# Side-chain swaps in a minibinder for a BACON domain protein

A tyrosine lies on one strand of the target, a BACON domain-containing protein from a Rikenellaceae bacterium, offering both an aromatic face and a hydroxyl. A 92-residue minibinder was modelled against this strand and its neighbouring strands and loops. All structures and outcomes here were computed, and none was measured.

Target sequence: MLASCYVEGPITLEKHFIEVDYNAQEVILKADEEILNFTYVSTESDADSIKQEYSSQTARIIENDWFKLILNRNNPYCVYVSLKENLSDKDRKLTVKVMRTIRNDYALIVQKREPVPRK

Starting binder: NSEDDLRDYIELDRLFEELLAALQNGDEEGAIRAFKRIYDILVRLYDRSTSPKKRKKVRFRLEFLFGLAENLGGPELKRLAKRYRREFKRRQ

The two are predicted to dock like this:
Amino acid sequence: MLASCYVEGPITLEKHFIEVDYNAQEVILKADEEILNFTYVSTESDADSIKQEYSSQTARIIENDWFKLILNRNNPYCVYVSLKENLSDKDRKLTVKVMRTIRNDYALIVQKREPVPRK
Amino acid sequence: NSEDDLRDYIELDRLFEELLAALQNGDEEGAIRAFKRIYDILVRLYDRSTSPKKRKKVRFRLEFLFGLAENLGGPELKRLAKRYRREFKRRQ
């Protein structure tokens, strides 16, 4: 019976492409297995300085000028993505990689820019 | 078999990293090469899988691949992704 559960494939997020508006908001990346670690790739950031990077047995946090990524190890199925308001002139794009020891998954988050009034 | 799947997923991780780096650097030719390799491996995983759950996980990764190309790729990669998306739909 339980043998069939071991052939279910790698850790997998519920969503792989997430588009949100320019407002400050939270996105939750939920996986079907416990997330051991995460990292990110950003190609559209106006600021690349890391304000906080913290990793311990209780949590992992990465924060910069426009996003904060949190894995609370008390709820290890979720990476919480806090986005600041996007007042820039471009959509912001963030790829998050969630990891176990060998198997990984990715999600792309696109935060739209503030709408420009039409003329 | 499960060992072949594991090798394929390890290679996918390397290739997704290669694709993301090429996209960051505006390397359209490199992005296209990585895209095609990822697609071929994902289709192989799909065809080899007898589990609906494993097939769904492969489809999710295909949608991520297409989404990356369509959102971050240059014009050639965007066109390629649309064509490959149609090709994959015909396989189903």

The binder's first helix lay over that tyrosine, target Tyr106, while its third ran from the target's Val7–Thr12 loop to target Leu108. Each step applied swaps to the parent sequence, the best design so far. Swapped residues always belong to the binder.

## Tyr9His + Lys53His

Tyr9 rested on target Pro10, and Lys53 on target Glu8. The variant was predicted to show far weaker binding than the parent sequence. Both histidines kept those partners, and His53 added a backbone hydrogen bond, but binder Arg61 lost its bonds to target Ile11 and Thr12. The loop may have been seated less well.

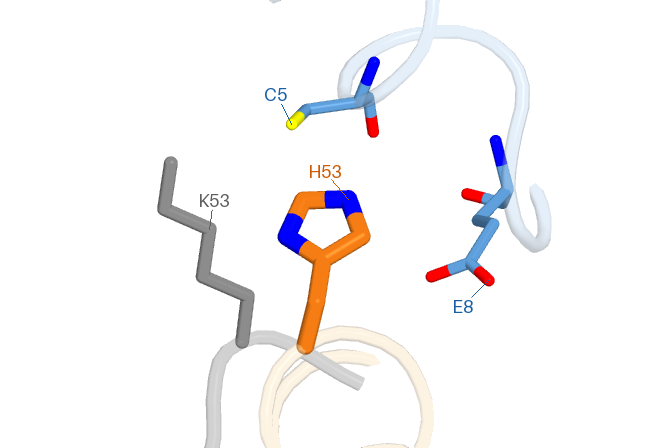
Lys53His beside target Cys5 and Glu8, with the old side chain gray, the new one orange and target residues blue. The close-ups each come from a single predicted structure, whose polar contacts are dashed; the description keeps to bonds found in a majority of the models.

## Tyr9Ser + Phe16Asn + Phe60Ile + Arg61Lys

Tyr9 touched target Pro10, Phe16 target Tyr106, and Phe60 target Thr12 and His16. Arg61 hydrogen-bonded to target Ile11, Thr12 and Asn104 and formed a salt bridge with Asp105. With these swaps, the binder was expected to bind much worse. Ser9 turned to target Arg103, Asn16 kept its partner, and Ile60 retained only target His16. Lys61 preserved just the salt bridge, probably because an amine cannot reproduce arginine's broad fan of hydrogen-bond donors.

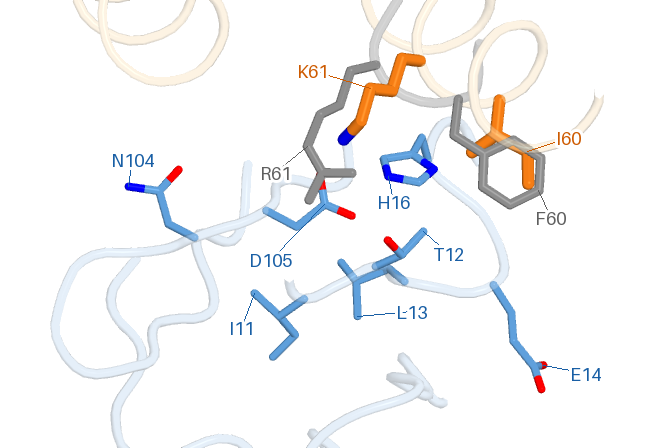
Arg61Lys and Phe60Ile with target Ile11 to Glu14, His16, Asn104 and Asp105.

## Leu6Ile + Tyr9Asn + Arg61Lys + Asn71Gln

Leu6 lay against target Ile102 and Arg103, Tyr9 against target Pro10, and Asn71 against target Phe17 and Leu108, while Arg61 bridged loop and strand. Here, modelled binding got far worse. Gln71 additionally reached target Val110, but Ile6 and Asn9 left their old partners and Lys61 again kept only its salt bridge, suggesting that charge alone was insufficient there.

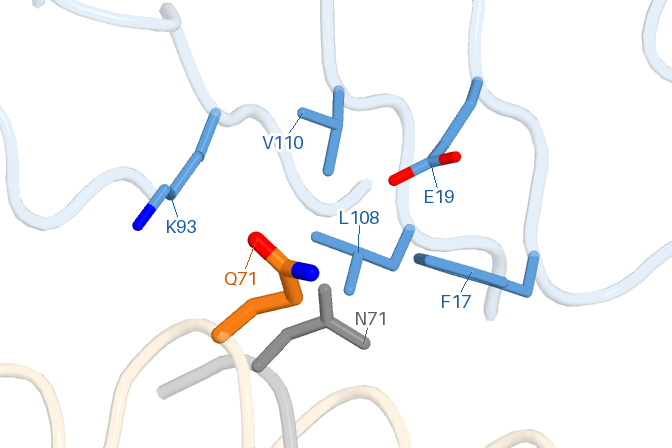
Asn71Gln among target Phe17, Glu19, Lys93, Leu108 and Val110.

## Arg61Ala + Leu72Val

Arg61 held its polar network, and Leu72 touched target Lys93. This variant was predicted to bind more weakly than the parent sequence. Val72 shifted to target Leu108, and Ala61 made no lasting contact, the likelier cause. The contacts did not explain why the drop was smaller than in the lysine variants.

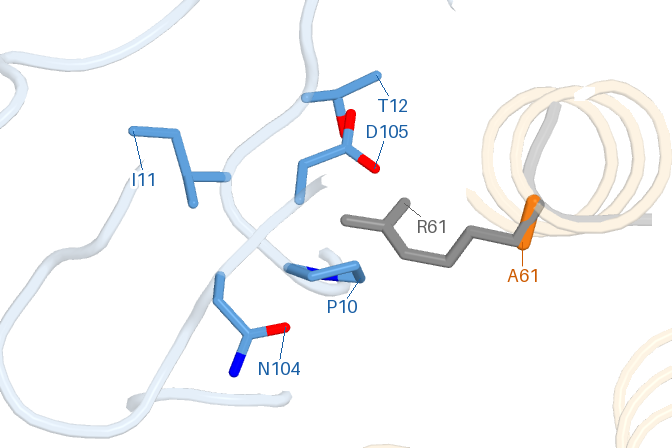
Arg61Ala facing target Pro10, Ile11, Thr12, Asn104 and Asp105.

## Asp13Gly + Lys54Phe

Asp13 paired with target Lys97 and hydrogen-bonded to Asn104 and Tyr106; Lys54 lay along target Val7 and Glu8. Once both were swapped, the binder was expected to bind worse. Gly13 only grazed the strand, and Phe54 moved onto target Gly9 and Pro10. Lost polar bonds, a loosened helix or the removal of a positive charge near the glutamate could each have contributed.

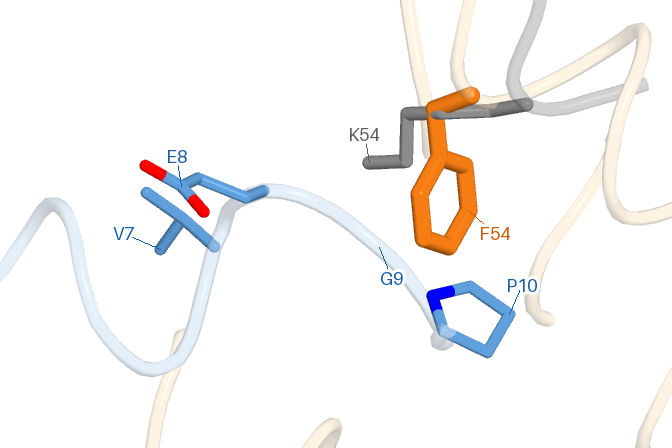
Lys54Phe along target Val7, Glu8, Gly9 and Pro10.

## Leu20Met + Phe64Lys

Leu20 covered target Val41, Thr95 and Tyr106, and Phe64 covered target His16 and Tyr106 to Leu108. For this pair, computed binding fell sharply. No reliable arrangement of the complex emerged. Placing a charge on that largely nonpolar patch was a plausible cause, although the methionine could not be cleared.

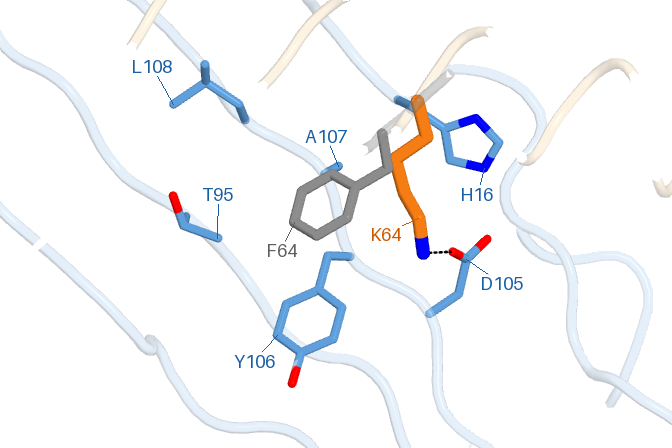
Phe64Lys with target His16, Thr95 and Asp105 to Leu108.

## Phe60Trp + Arg61Leu + Phe64Tyr + Leu68His

Phe60 and Phe64 both met target His16, Arg61 bonded to loop and strand, and Leu68 brushed target Thr95 and Leu108. Far weaker binding than the parent sequence's was predicted. The binder's placement became uncertain. Leucine could make none of arginine's side-chain bonds, and tryptophan may have crowded the surface.

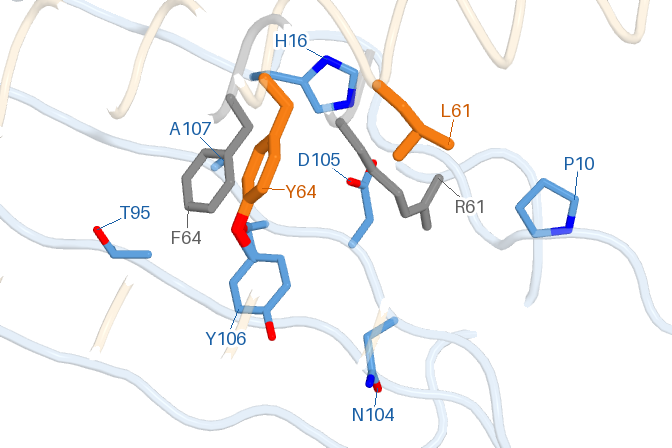
Phe64Tyr and Arg61Leu near target Pro10, His16, Thr95 and Asn104 to Ala107.

## Leu6Tyr + Ser51Asn

Leu6 touched target Ile102 and Arg103, while Ser51, in a binder loop, skimmed target Val7. With these swaps, the binder was expected to bind about equally well, and neither was kept. Tyr6 retained target Ile102, and Asn51 bonded to the backbone of target Val7. Both positions seemed peripheral enough to tolerate change.

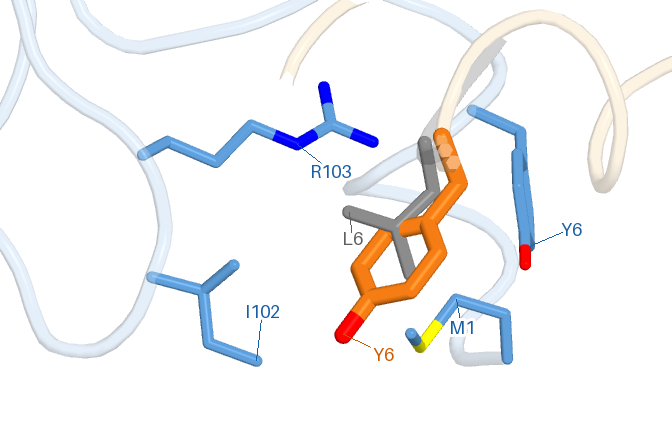
Leu6Tyr with target Met1, Tyr6, Ile102 and Arg103.

## Phe16Ala + Gln24Lys + Phe64Tyr + Leu72Glu

Phe16 and Phe64 both contacted target Tyr106, Gln24 met target Thr43, and Leu72 met target Lys93. In this case, modelled binding got much worse. No trustworthy pose remained to show why, though new charges at the rim and reduced cover over the target's tyrosine were candidates.

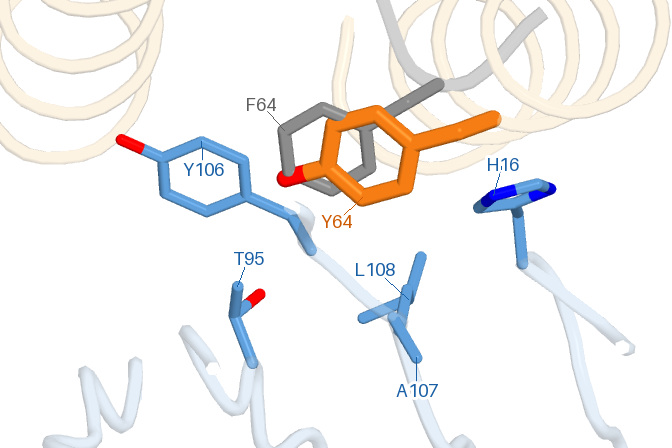
Phe64Tyr against target His16, Thr95 and Tyr106 to Leu108.

## Asp13Gly + Ser51Met + Phe60Asp + Phe64Glu

Asp13 bonded to target Lys97, Asn104 and Tyr106, Ser51 grazed target Val7, and the phenylalanines flanked target His16. The variant was predicted to show far weaker binding than the parent sequence. It found no dependable docking position. Carboxylates are costly to bury, and these may also have been repelled by target Asp105.

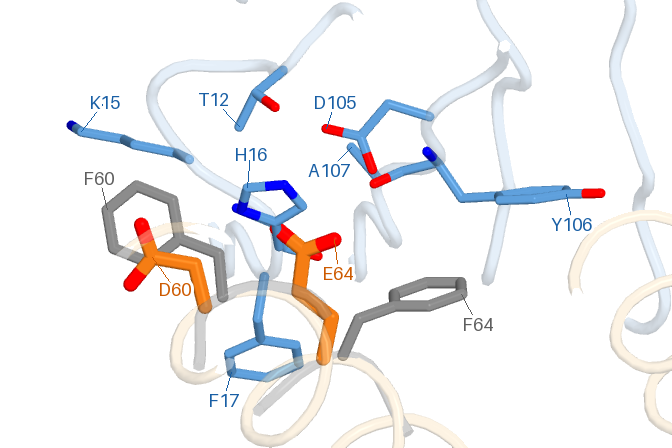
Phe64Glu and Phe60Asp laid onto the earlier design's pose, with target Thr12, Lys15 to Phe17 and Asp105 to Ala107.

## Glu17Asp + Leu20Glu + Gln24Lys + Lys57Glu

Glu17 bonded to target Lys97 and Tyr106, Leu20 sat on that tyrosine, and Gln24 touched target Thr43. Lys57 gripped the target's loop backbone and paired with its Asp32. So altered, the binder was expected to bind far worse. Its position could not be modelled with confidence. Presumably Glu57 repelled the aspartate and Glu20 suited its nonpolar surroundings poorly.

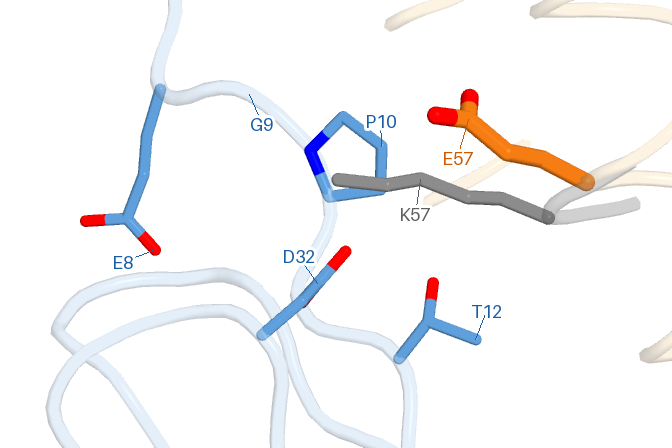
Lys57Glu beside target Glu8, Gly9, Pro10, Thr12 and Asp32.

## Phe16Asn + Gly67Ser

Phe16 leaned on target Tyr106, and Gly67 scarcely reached target Leu108. With this pair, computed binding got far better, and the variant became the parent sequence. Asn16 stayed on the tyrosine, Ser67 met target Phe17, and binder Leu72 gained target Leu108. Serine may have steadied the helix while filling a gap. The swaps could not be credited separately, and Phe16Asn had also appeared in the much poorer second variant.

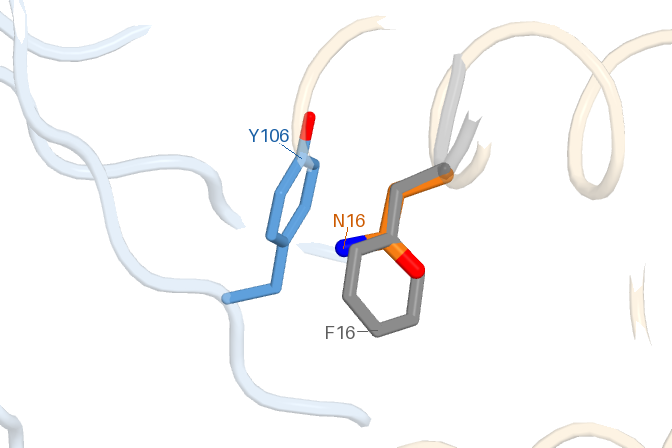
Phe16Asn next to target Tyr106.

## Asp13Ser + Lys53Val + Phe60Gly + Asn71Tyr

Asp13 bonded to target Lys97, Asn104 and Tyr106, Lys53 now lacked a stable partner, Phe60 covered target Thr12 and His16, and Asn71 touched target Phe17 and Leu108. The variant was predicted to show stronger binding than the parent sequence, and replaced it. Ser13 kept the bond to target Asn104, Val53 met target Glu8, and the Gly60 backbone bonded to target His16. Tyr71 extended to target Val110 and hydrogen-bonded to Glu19. Its ring and hydroxyl plausibly suited this nonpolar patch with an acidic edge, though no swap was isolated.

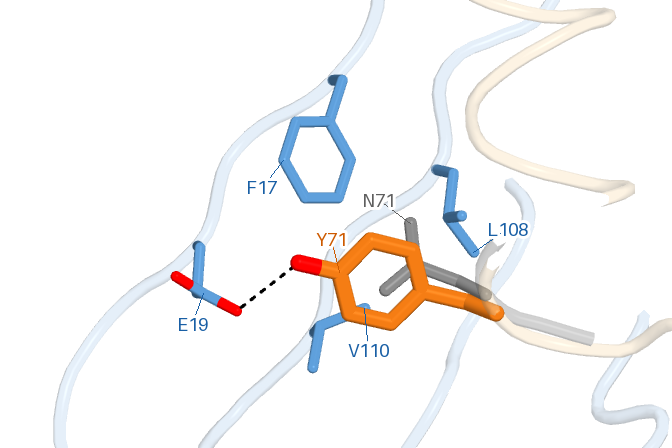
Asn71Tyr with target Phe17, Glu19, Leu108 and Val110.

## Tyr9Phe + Asn16Tyr + Glu17Lys + Tyr71Trp

Tyr9 touched target Pro10, Asn16 target Tyr106, Glu17 target Lys97 and Tyr106, and Tyr71 the patch around target Phe17. After these swaps, the binder was expected to bind about as well, so the parent sequence stayed. Phe9 and Tyr16 kept their partners, and Trp71 reached target Asp91 but lost the Glu19 bond. Lys17 faced a like charge in target Lys97, so the former salt bridge was either dispensable or compensated for.

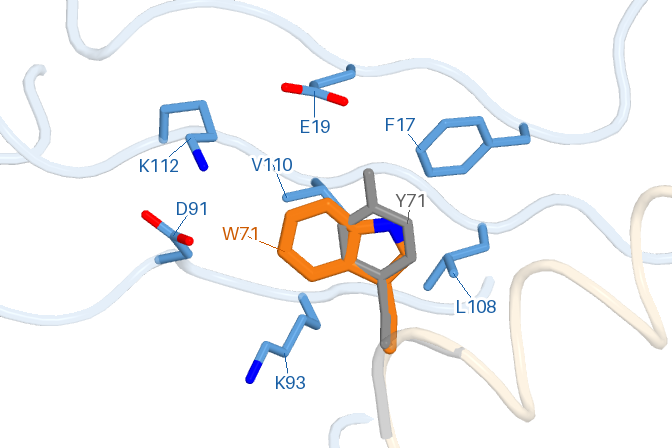
Tyr71Trp amid target Phe17, Glu19, Asp91, Lys93, Leu108, Val110 and Lys112.

## Gln24Met + Lys54Met + Arg61Leu + Glu63Met

Gln24 skimmed target Ser42 and Thr43, Lys54 touched target Glu8, Arg61 held its network, and Glu63 brushed target His16 and Phe17. For this set, modelled binding got far worse. Met24 and Met54 found packing partners, but Met63 found none, Leu61 hardly reached the target, and binder Lys57 slipped from target Glu8 and Gly9. Nonpolar packing apparently could not replace the polar grip on the loop.

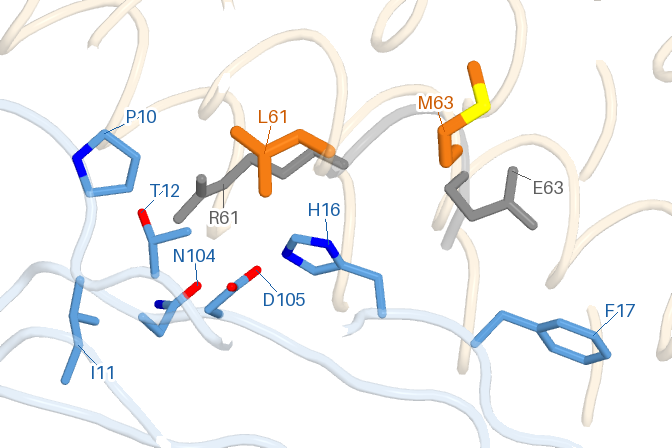
Arg61Leu and Glu63Met with target Pro10 to Thr12, His16, Phe17, Asn104 and Asp105.

## Leu6Glu + Ser13Gln + Asn16Val + Phe64Tyr

Leu6 now only grazed target Arg103, Ser13 bonded to target Asn104, and Asn16 and Phe64 contacted target Tyr106. Binding was predicted to be on par with the parent sequence, which was retained. Glu6 remained marginal, Gln13 bonded to the backbone of target Ile102 and Asn104, and Val16 kept its partner. Tyr64 preserved the ring's packing and bonded to target Thr95, suggesting that the earlier Phe64Tyr variants had suffered from their other swaps or different background.

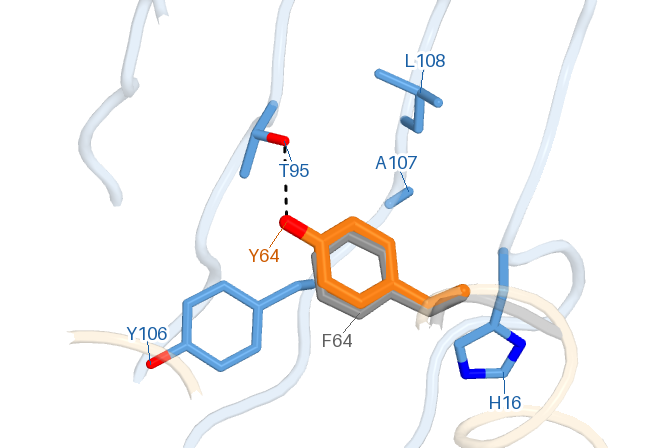
Phe64Tyr with target His16, Thr95, Tyr106, Ala107 and Leu108.

## Asn16Phe + Gly60Ala

Asn16 touched target Tyr106, and the Gly60 backbone bonded to target His16. With both swapped, the binder was expected to bind worse. Phe16 and Ala60 touched the same partners, but that bond vanished, and binder Tyr71 and Leu72 lost their links to target Lys93 and Leu108, respectively. Added bulk at either position may have shifted the third helix.

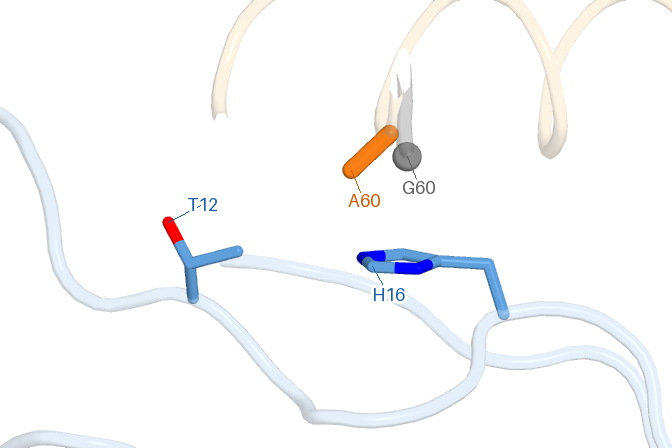
Gly60Ala beside target Thr12 and His16.

## The resulting design and the target's preferences

The best design carried Asp13Ser + Phe16Asn + Lys53Val + Phe60Gly + Gly67Ser + Asn71Tyr. It was predicted to bind far better than the starting binder, with a confidently modelled interface.

Final binder: NSEDDLRDYIELSRLNEELLAALQNGDEEGAIRAFKRIYDILVRLYDRSTSPVKRKKVRGRLEFLFSLAEYLGGPELKRLAKRYRREFKRRQ

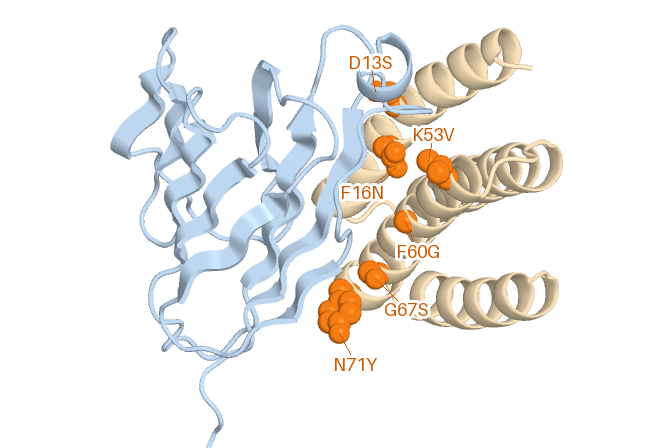
The whole final complex, with the target pale blue, the binder pale orange and side chains differing from the start shown as orange spheres.

Because swaps always came in groups, preferences at single positions remained inferences. The predictions most consistently favored binder Arg61, which tied the target's loop to its Asn104 and Asp105; every variant lacking it fared worse. Binder Lys57 reinforced that grip and paired with target Asp32. Over the strands around target Tyr106, they favored leucine at binder position 20 and phenylalanine or tyrosine at 64.

The modelled gains came with serine at binder position 67 and tyrosine at 71, facing target Phe17, together with asparagine at 16, serine at 13, valine at 53 and glycine at 60. Positions 6 and 16 accepted varied side chains, while tolerated designs kept an aromatic ring at 9 and a polar residue at 13. The predictions argued against charges at binder positions 20 and 64, acids at 57 and 60, and any replacement of Arg61, even by lysine.